A lone phenylalanine, next to an arginine on a strand, stands out in this antibody-binding site on translation initiation factor IF-1 1.

Target sequence: MSKEDMIELEGVVIEMLPESRFRVRLDNNMEILAYGSGKMKMHRIRVLLGDRVTVEMSPYDLTKGRINFRHPTANPGAGPRPSHHHRR

Starting antibody Fv: VH: QVQLVQSGAEVKKPGASVKVSCKASGYNIELKYVHWVRQAPGQGLEWMGRIFPLGNVVKYAPRLQDRVTMTRDTSTSTVYMELSSLRSEDTAVYYCARNAKGSMGYWGQGTTVTVSS VL: DVVMTQSPLSLPVTLGQPASISCKSSWSLDNDSYNIFLNWFQQRPGQSPRRLIYWASKRARGVPDRFSGSGSGTDFTLKISRVEAEDVGVYYCMQNYYYPGTFGQGTRLEIK

Folding the sequences together gives this model.
Amino acid sequence: MSKEDMIELEGVVIEMLPESRFRVRLDNNMEILAYGSGKMKMHRIRVLLGDRVTVEMSPYDLTKGRINFRHPTANPGAGPRPSHHHRR
Amino acid sequence: QVQLVQSGAEVKKPGASVKVSCKASGYNIELKYVHWVRQAPGQGLEWMGRIFPLGNVVKYAPRLQDRVTMTRDTSTSTVYMELSSLRSEDTAVYYCARNAKGSMGYWGQGTTVTVSS
Amino acid sequence: DVVMTQSPLSLPVTLGQPASISCKSSWSLDNDSYNIFLNWFQQRPGQSPRRLIYWASKRARGVPDRFSGSGSGTDFTLKISRVEAEDVGVYYCMQNYYYPGTFGQGTRLEIK
Repeated sequence: MSKEDMIELEGVVIEMLPESRFRVRLDNNMEILAYGSGKMKMHRIRVLLGDRVTVEMSPYDLTKGRINFRHPTANPGAGPRPSHHHRR
Repeated sequence: QVQLVQSGAEVKKPGASVKVSCKASGYNIELKYVHWVRQAPGQGLEWMGRIFPLGNVVKYAPRLQDRVTMTRDTSTSTVYMELSSLRSEDTAVYYCARNAKGSMGYWGQGTTVTVSS
Repeated sequence: DVVMTQSPLSLPVTLGQPASISCKSSWSLDNDSYNIFLNWFQQRPGQSPRRLIYWASKRARGVPDRFSGSGSGTDFTLKISRVEAEDVGVYYCMQNYYYPGTFGQGTRLEIK
């Protein structure tokens, strides 16, 4: 199966790299090289340092992936916590 | 064909714990989130949390985070949800559901847990 | 938590007629991404839920084309163009953009 066989895991952008590439620390502590999907570029979605993202990876290569979603920075369900402002 | 088969119905007393299993087939369990959702009698659906089995990465609903534990056994392709300090309000059908396209795309058959004194 | 409010909660429909279910989110689900994480589920009597619509408007595999979803922001709609007997059940919207994911209270569709 094509897209349904891909791995999807959340992580945080820890480094901005040239040419729309990013280093992402996945929630399982793996670090990978990630890049924006063609759809993100088409919709002009910007990914910044500290953003929470969902990364799509091939099961055949767990060292790199494609960012297909940027999660919101504000979350109504989040517990009480001082905010660190990371806009855009 | 993706299948999720859950353990059988359970009757528990208040204060006990319950552990529901969800055995997956038709895909590699380590590579997809599995959600847990419950439904009290005559009521709607409540998201309880999710697990990514590779690395045992969990995220729990805030209302339940002190009582719920999600684990896995990759050798049997099974994920588990354990709920402790049971109360009568925990009486519900508990579902596991595999993530697909950002939400619960494949569902188990449900496990009825009854908490009564 | 984001509150998802459905209307109507009870929807009697004559066979063959259209049906429409509204779902309103207390926070906008619009985002910088191209997908809106709004889902519709159907639960037939005695069965597990089944996903009908994901990303607000995409039909899941095997879902008849008489089901369609639409909407953005806070306002979403599920439509059934021609209700059949097998459509009896409870319909839930669900947002999965904010943590935690939350469901609407459900809409019971019944045949008159």

All structures and binding effects here are predicted by computation; none is measured. Antibody residues are marked HC (heavy chain) or LC (light chain), and unmarked residues are the target's. Numbering is sequential along each chain. Each variant is built on and compared with the baseline, the best design so far.

## Variant 1

Q: HC F52 rests against I7 and L9, and HC G102 grazes E8. What do HC F52N and HC G102L do?

A: Computed binding goes up, and both changes are kept. HC N52 retains L9, which HC P53 and HC L54 now also reach, and HC L102 meets E8. Broader packing may explain the gain.

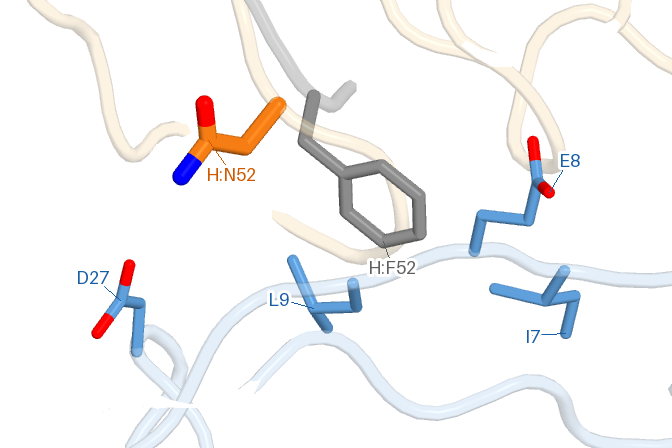
HC F52N near I7, E8, L9 and D27, with the old side chain gray, the new one orange and target residues blue. Here and below, any dashes link polar atoms that lie close in one sampled model; the text goes by what most predictions agree on, which may be fewer bonds.

## Variant 2

Q: HC L31 touches D5, I7 and P59, while HC N99 has no lasting contact. What follows from HC L31Y and HC N99Q?

A: Predicted binding is stronger, making this the baseline. In a shifted pose, HC Y31 adds M6 and a backbone-to-backbone hydrogen bond with E8. HC Q99 stays unengaged, so the tyrosine is the likelier contributor, though untested alone.

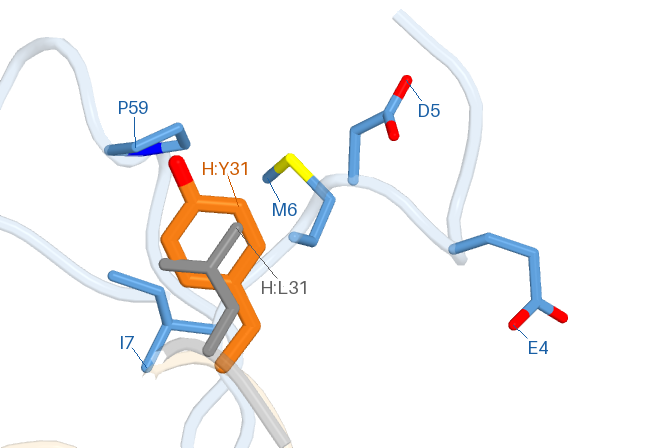
HC L31Y beside D5, M6, I7 and P59.

## Variant 3

Q: HC R50 forms a salt bridge with E10. HC L54 contacts I7 and L9, and its backbone bonds to N28. How do HC R50L and HC L54I fare?

A: Computed binding goes down sharply. The pose moves, and HC I54 keeps its packing, but the salt bridge and N28 bond disappear. Leaving E10 without its positive partner is probably costly.

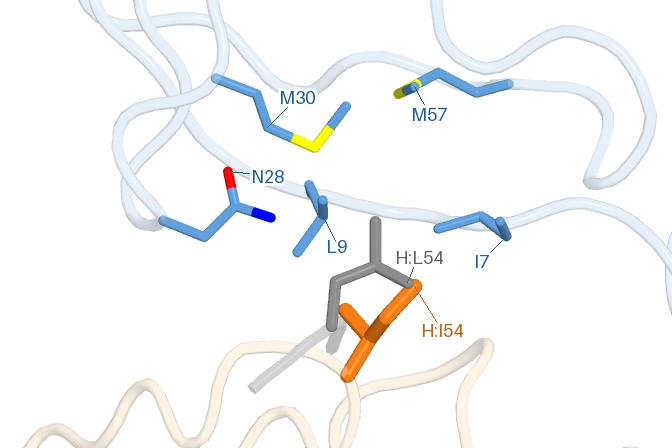
HC L54I beside I7, L9 and N28.

## Variant 4

Q: HC Y33 lies against L9 and E10, hydrogen-bonding to the latter's backbone, while LC W27 has no stable partner. What about HC Y33D with LC W27Q?

A: Predicted binding is far weaker. The pose shifts, LC Q27 remains free, and HC D33 sits near E10, suggesting that charge repulsion replaces aromatic packing.

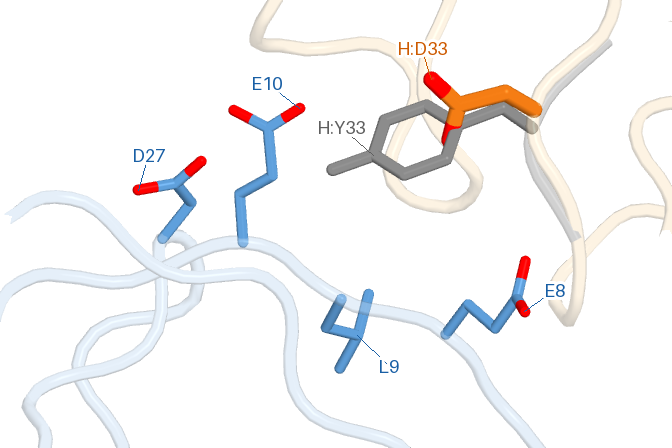
HC Y33D near E8, L9, E10 and D27.

## Variant 5

Q: HC L102 touches F69 and H71, and LC Y34 touches K39, H43 and I45. What happens with HC L102M and LC Y34S?

A: The pair weakens predicted binding. HC M102 only brushes T54, and LC S34 holds no contact. Serine seems too small to replace the ring, though either loss could matter.

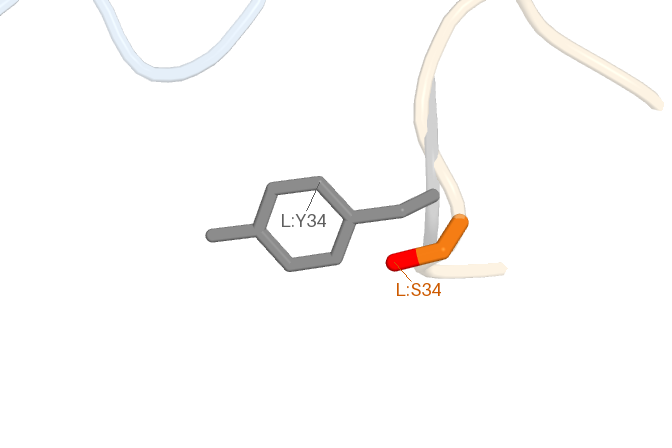
LC Y34S, with the old binder overlaid on the new pose and no target residue close enough to draw.

## Variant 6

Q: HC Y31 contacts D5 through E8 and P59, while HC Y33 holds L9 and E10. What do HC Y31L and HC Y33D do?

A: Computed binding goes down steeply. No reliable pose emerges, so contacts cannot explain the drop.

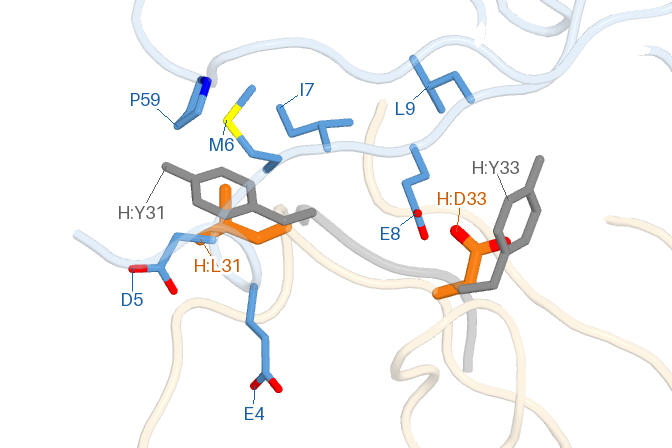
HC Y31L and HC Y33D with E4 through L9 and P59.

## Variant 7

Q: HC R50 pairs with E10, and LC F37 leans on P72. How does HC R50H with LC F37Y compare?

A: It has much weaker predicted binding. LC Y37 meets F69, but HC H50 scarcely reaches E10. Shorter and mostly uncharged, histidine probably cannot stand in for arginine.

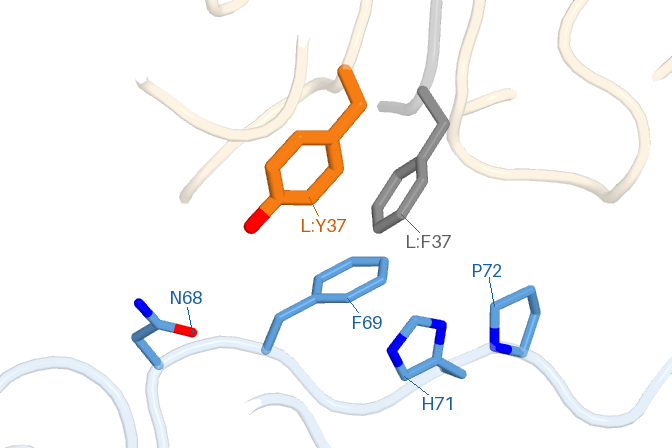
LC F37Y near N68, F69, H71 and P72.

## Variant 8

Q: HC Y31 and HC Y33 together cover D5 through E10 and P59. What if the changes are HC Y31L and HC Y33N?

A: Predicted binding is again far weaker, with no dependable pose to inspect. Asparagine is neutral, so repulsion alone is unlikely to explain variant 6; losing the rings may matter.

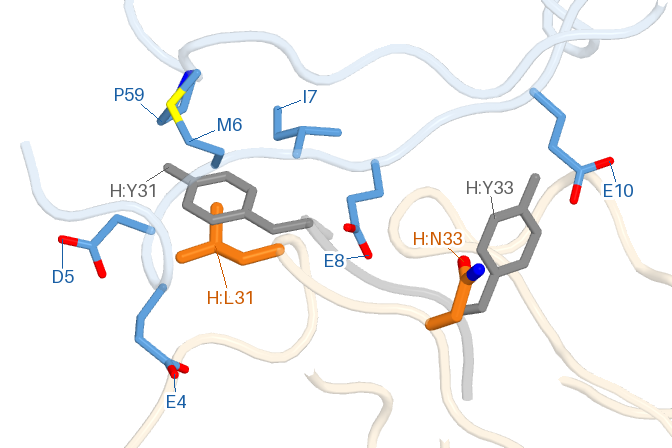
HC Y31L and HC Y33N with E4 through E8, E10 and P59.

## Variant 9

Q: LC N35 skims F69, and LC F37 contacts P72. What comes of LC N35K and LC F37L?

A: Computed binding goes up, and both join the baseline. The pose adjusts, both new residues press against F69, and LC K35 hydrogen-bonds to the N68 backbone. Lysine's long carbon chain and polar tip plausibly suit this double role.

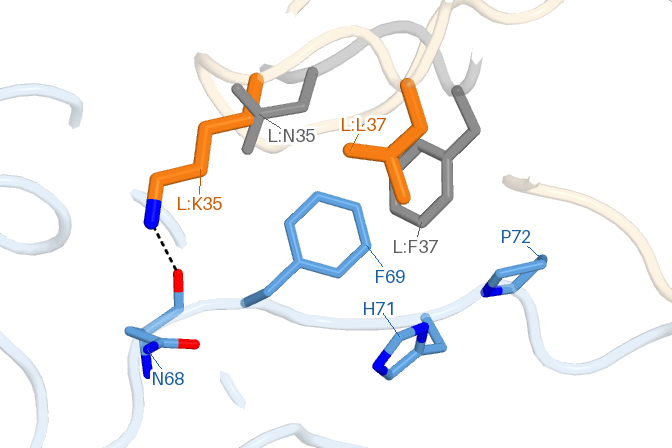
LC N35K and LC F37L near N68, F69, H71 and P72.

## Variant 10

Q: HC Y31 touches D5, I7 and P59 and bonds with E8. HC K32 touches E4 and bonds to the K3 and M6 backbones. What do HC Y31L and HC K32Y do?

A: Predicted binding is about the same, so the baseline stands. In a shifted pose, HC L31 meets I7, P59 and L62, while HC Y32 touches D5 and I7 and bonds to the D5 backbone. New contacts apparently offset lost ones.

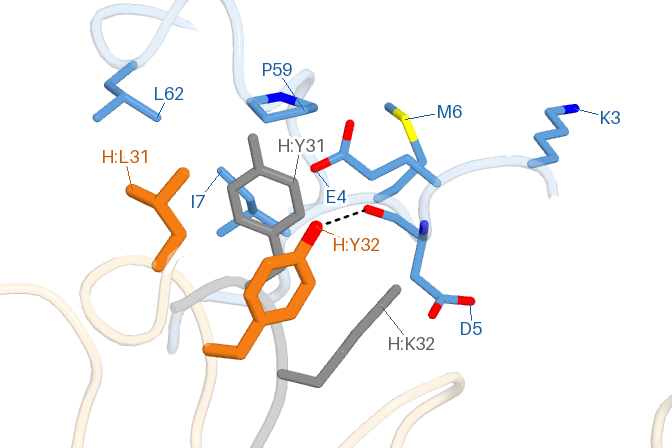
HC Y31L and HC K32Y with K3 through I7, P59 and L62.

## Variant 11

Q: HC L54 contacts I7 and L9 and bonds to N28, while LC Y34 rests on K39 and H43. How do HC L54V and LC Y34F fare?

A: Computed binding goes down. LC F34 keeps its partners and adds I45. HC V54 touches L9 and N28 but loses I7 and the hydrogen bond, making the shorter valine the likelier cause.

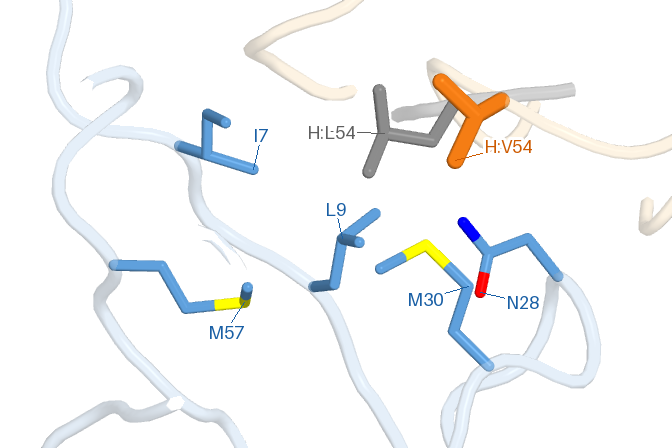
HC L54V beside I7, L9 and N28.

## Variant 12

Q: HC Y27 only grazes E4, as LC N31 does F69. What follows from HC Y27F and LC N31E?

A: Predicted binding is stronger, and both carry forward. HC F27 has no lasting contact, whereas LC E31 forms a salt bridge with R70. That charge pairing is the likely, though not isolated, benefit.

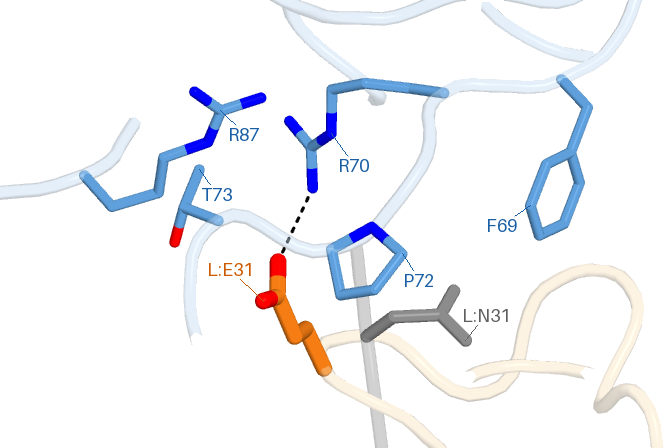
LC N31E near F69, R70 and P72.

## Variant 13

Q: HC Y31 touches D5, I7 and P59 and bonds with E8, while LC E31 pairs with R70. What about HC Y31L with LC E31H?

A: This time computed binding goes down. HC L31 keeps the packing without the E8 bond, and LC H31 lets go of R70. Either polar loss could be responsible.

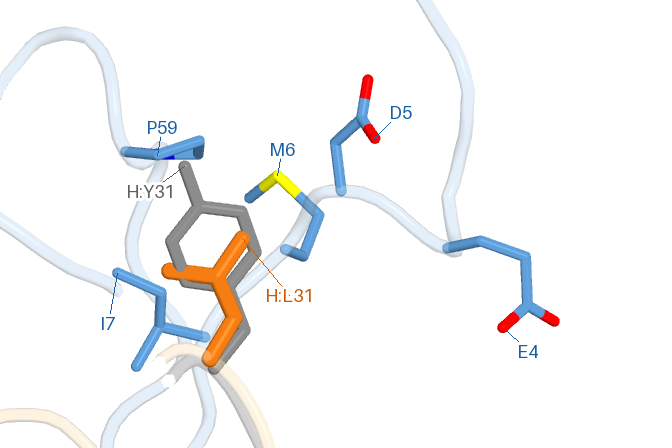
HC Y31L beside D5, I7 and P59.

## Variant 14

Q: HC F27 has no stable partner, and HC P53 sits against L9. What do HC F27K and HC P53K do?

A: Predicted binding becomes much weaker. Neither lysine engages the target, and the pose moves. Charge probably suits L9 poorly, and either change might distort its loop.

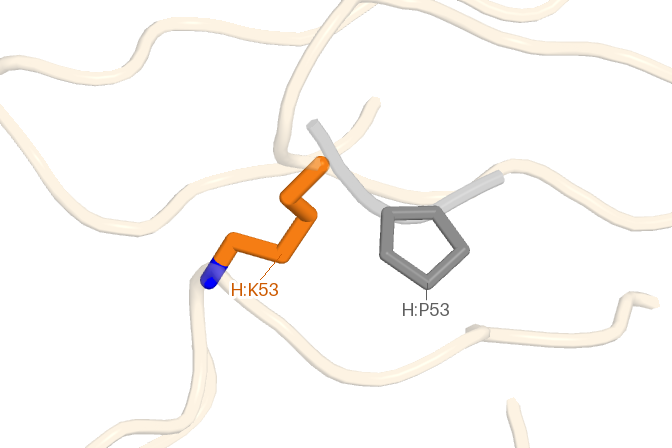
HC P53K, with the old binder overlaid on the new pose and no target residue within drawing range.

## Variant 15

Q: HC Y31 contacts D5, I7, E8 and P59, and HC L54 contacts I7, L9 and N28. What results from HC Y31P and HC L54N?

A: Computed binding goes far down. In an altered pose, HC P31 retains only I7, while HC N54 leaves I7 and L9, touching N28 and bonding to the D27 backbone. Proline's missing backbone NH and asparagine's polarity may both hurt.

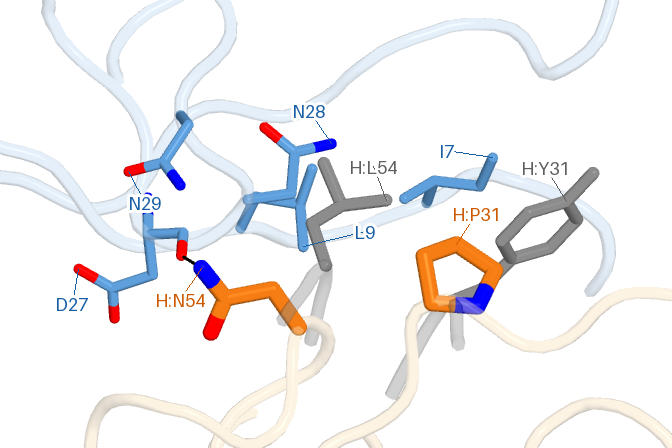
HC Y31P and HC L54N near I7, L9, D27 and N28, with the old binder overlaid on the new pose.

## What the predictions favor

Variant 12 is the overall best, with far stronger predicted binding than the start and a confidently modelled interface. It carries Y27F, L31Y, F52N, N99Q and G102L in HC, and N31E, N35K and F37L in LC.

Final design: VH: QVQLVQSGAEVKKPGASVKVSCKASGFNIEYKYVHWVRQAPGQGLEWMGRINPLGNVVKYAPRLQDRVTMTRDTSTSTVYMELSSLRSEDTAVYYCARQAKLSMGYWGQGTTVTVSS VL: DVVMTQSPLSLPVTLGQPASISCKSSWSLDEDSYKILLNWFQQRPGQSPRRLIYWASKRARGVPDRFSGSGSGTDFTLKISRVEAEDVGVYYCMQNYYYPGTFGQGTRLEIK

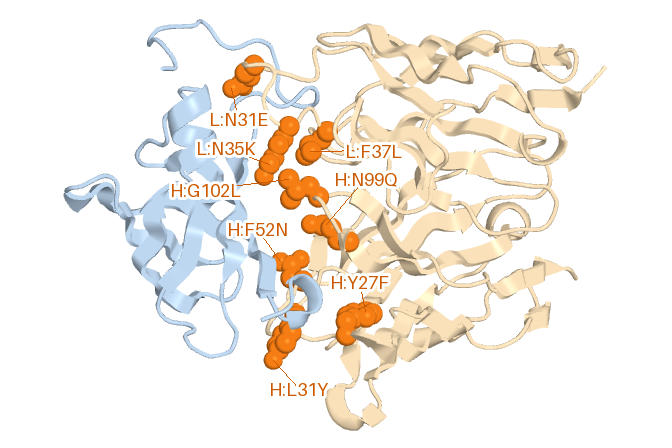
The final complex, with the target pale blue, the binder pale orange and side chains that differ from the start as orange spheres.

Because changes come in pairs, preferences at single positions are inferences. Along the target's I7 to E10 stretch, the predictions favor tyrosines at HC 31 and HC 33, HC R50 opposite E10, and nonpolar HC P53 and HC L54 over L9, beside the small HC N52. HC K32 bonds to the nearby target backbone, although HC L31 with HC Y32 is a comparable arrangement.

Around F69, they favor aliphatic packing from HC L102, LC L37 and LC K35, with acidic LC E31 and LC D32 facing R70. An aromatic ring at LC 34 covers K39 and H43.

They argue against breaking the E10 or R70 salt bridges, replacing HC Y33 or LC Y34 with small polar residues, placing proline at HC 31, and putting charged, polar or beta-branched side chains in place of HC P53 or HC L54.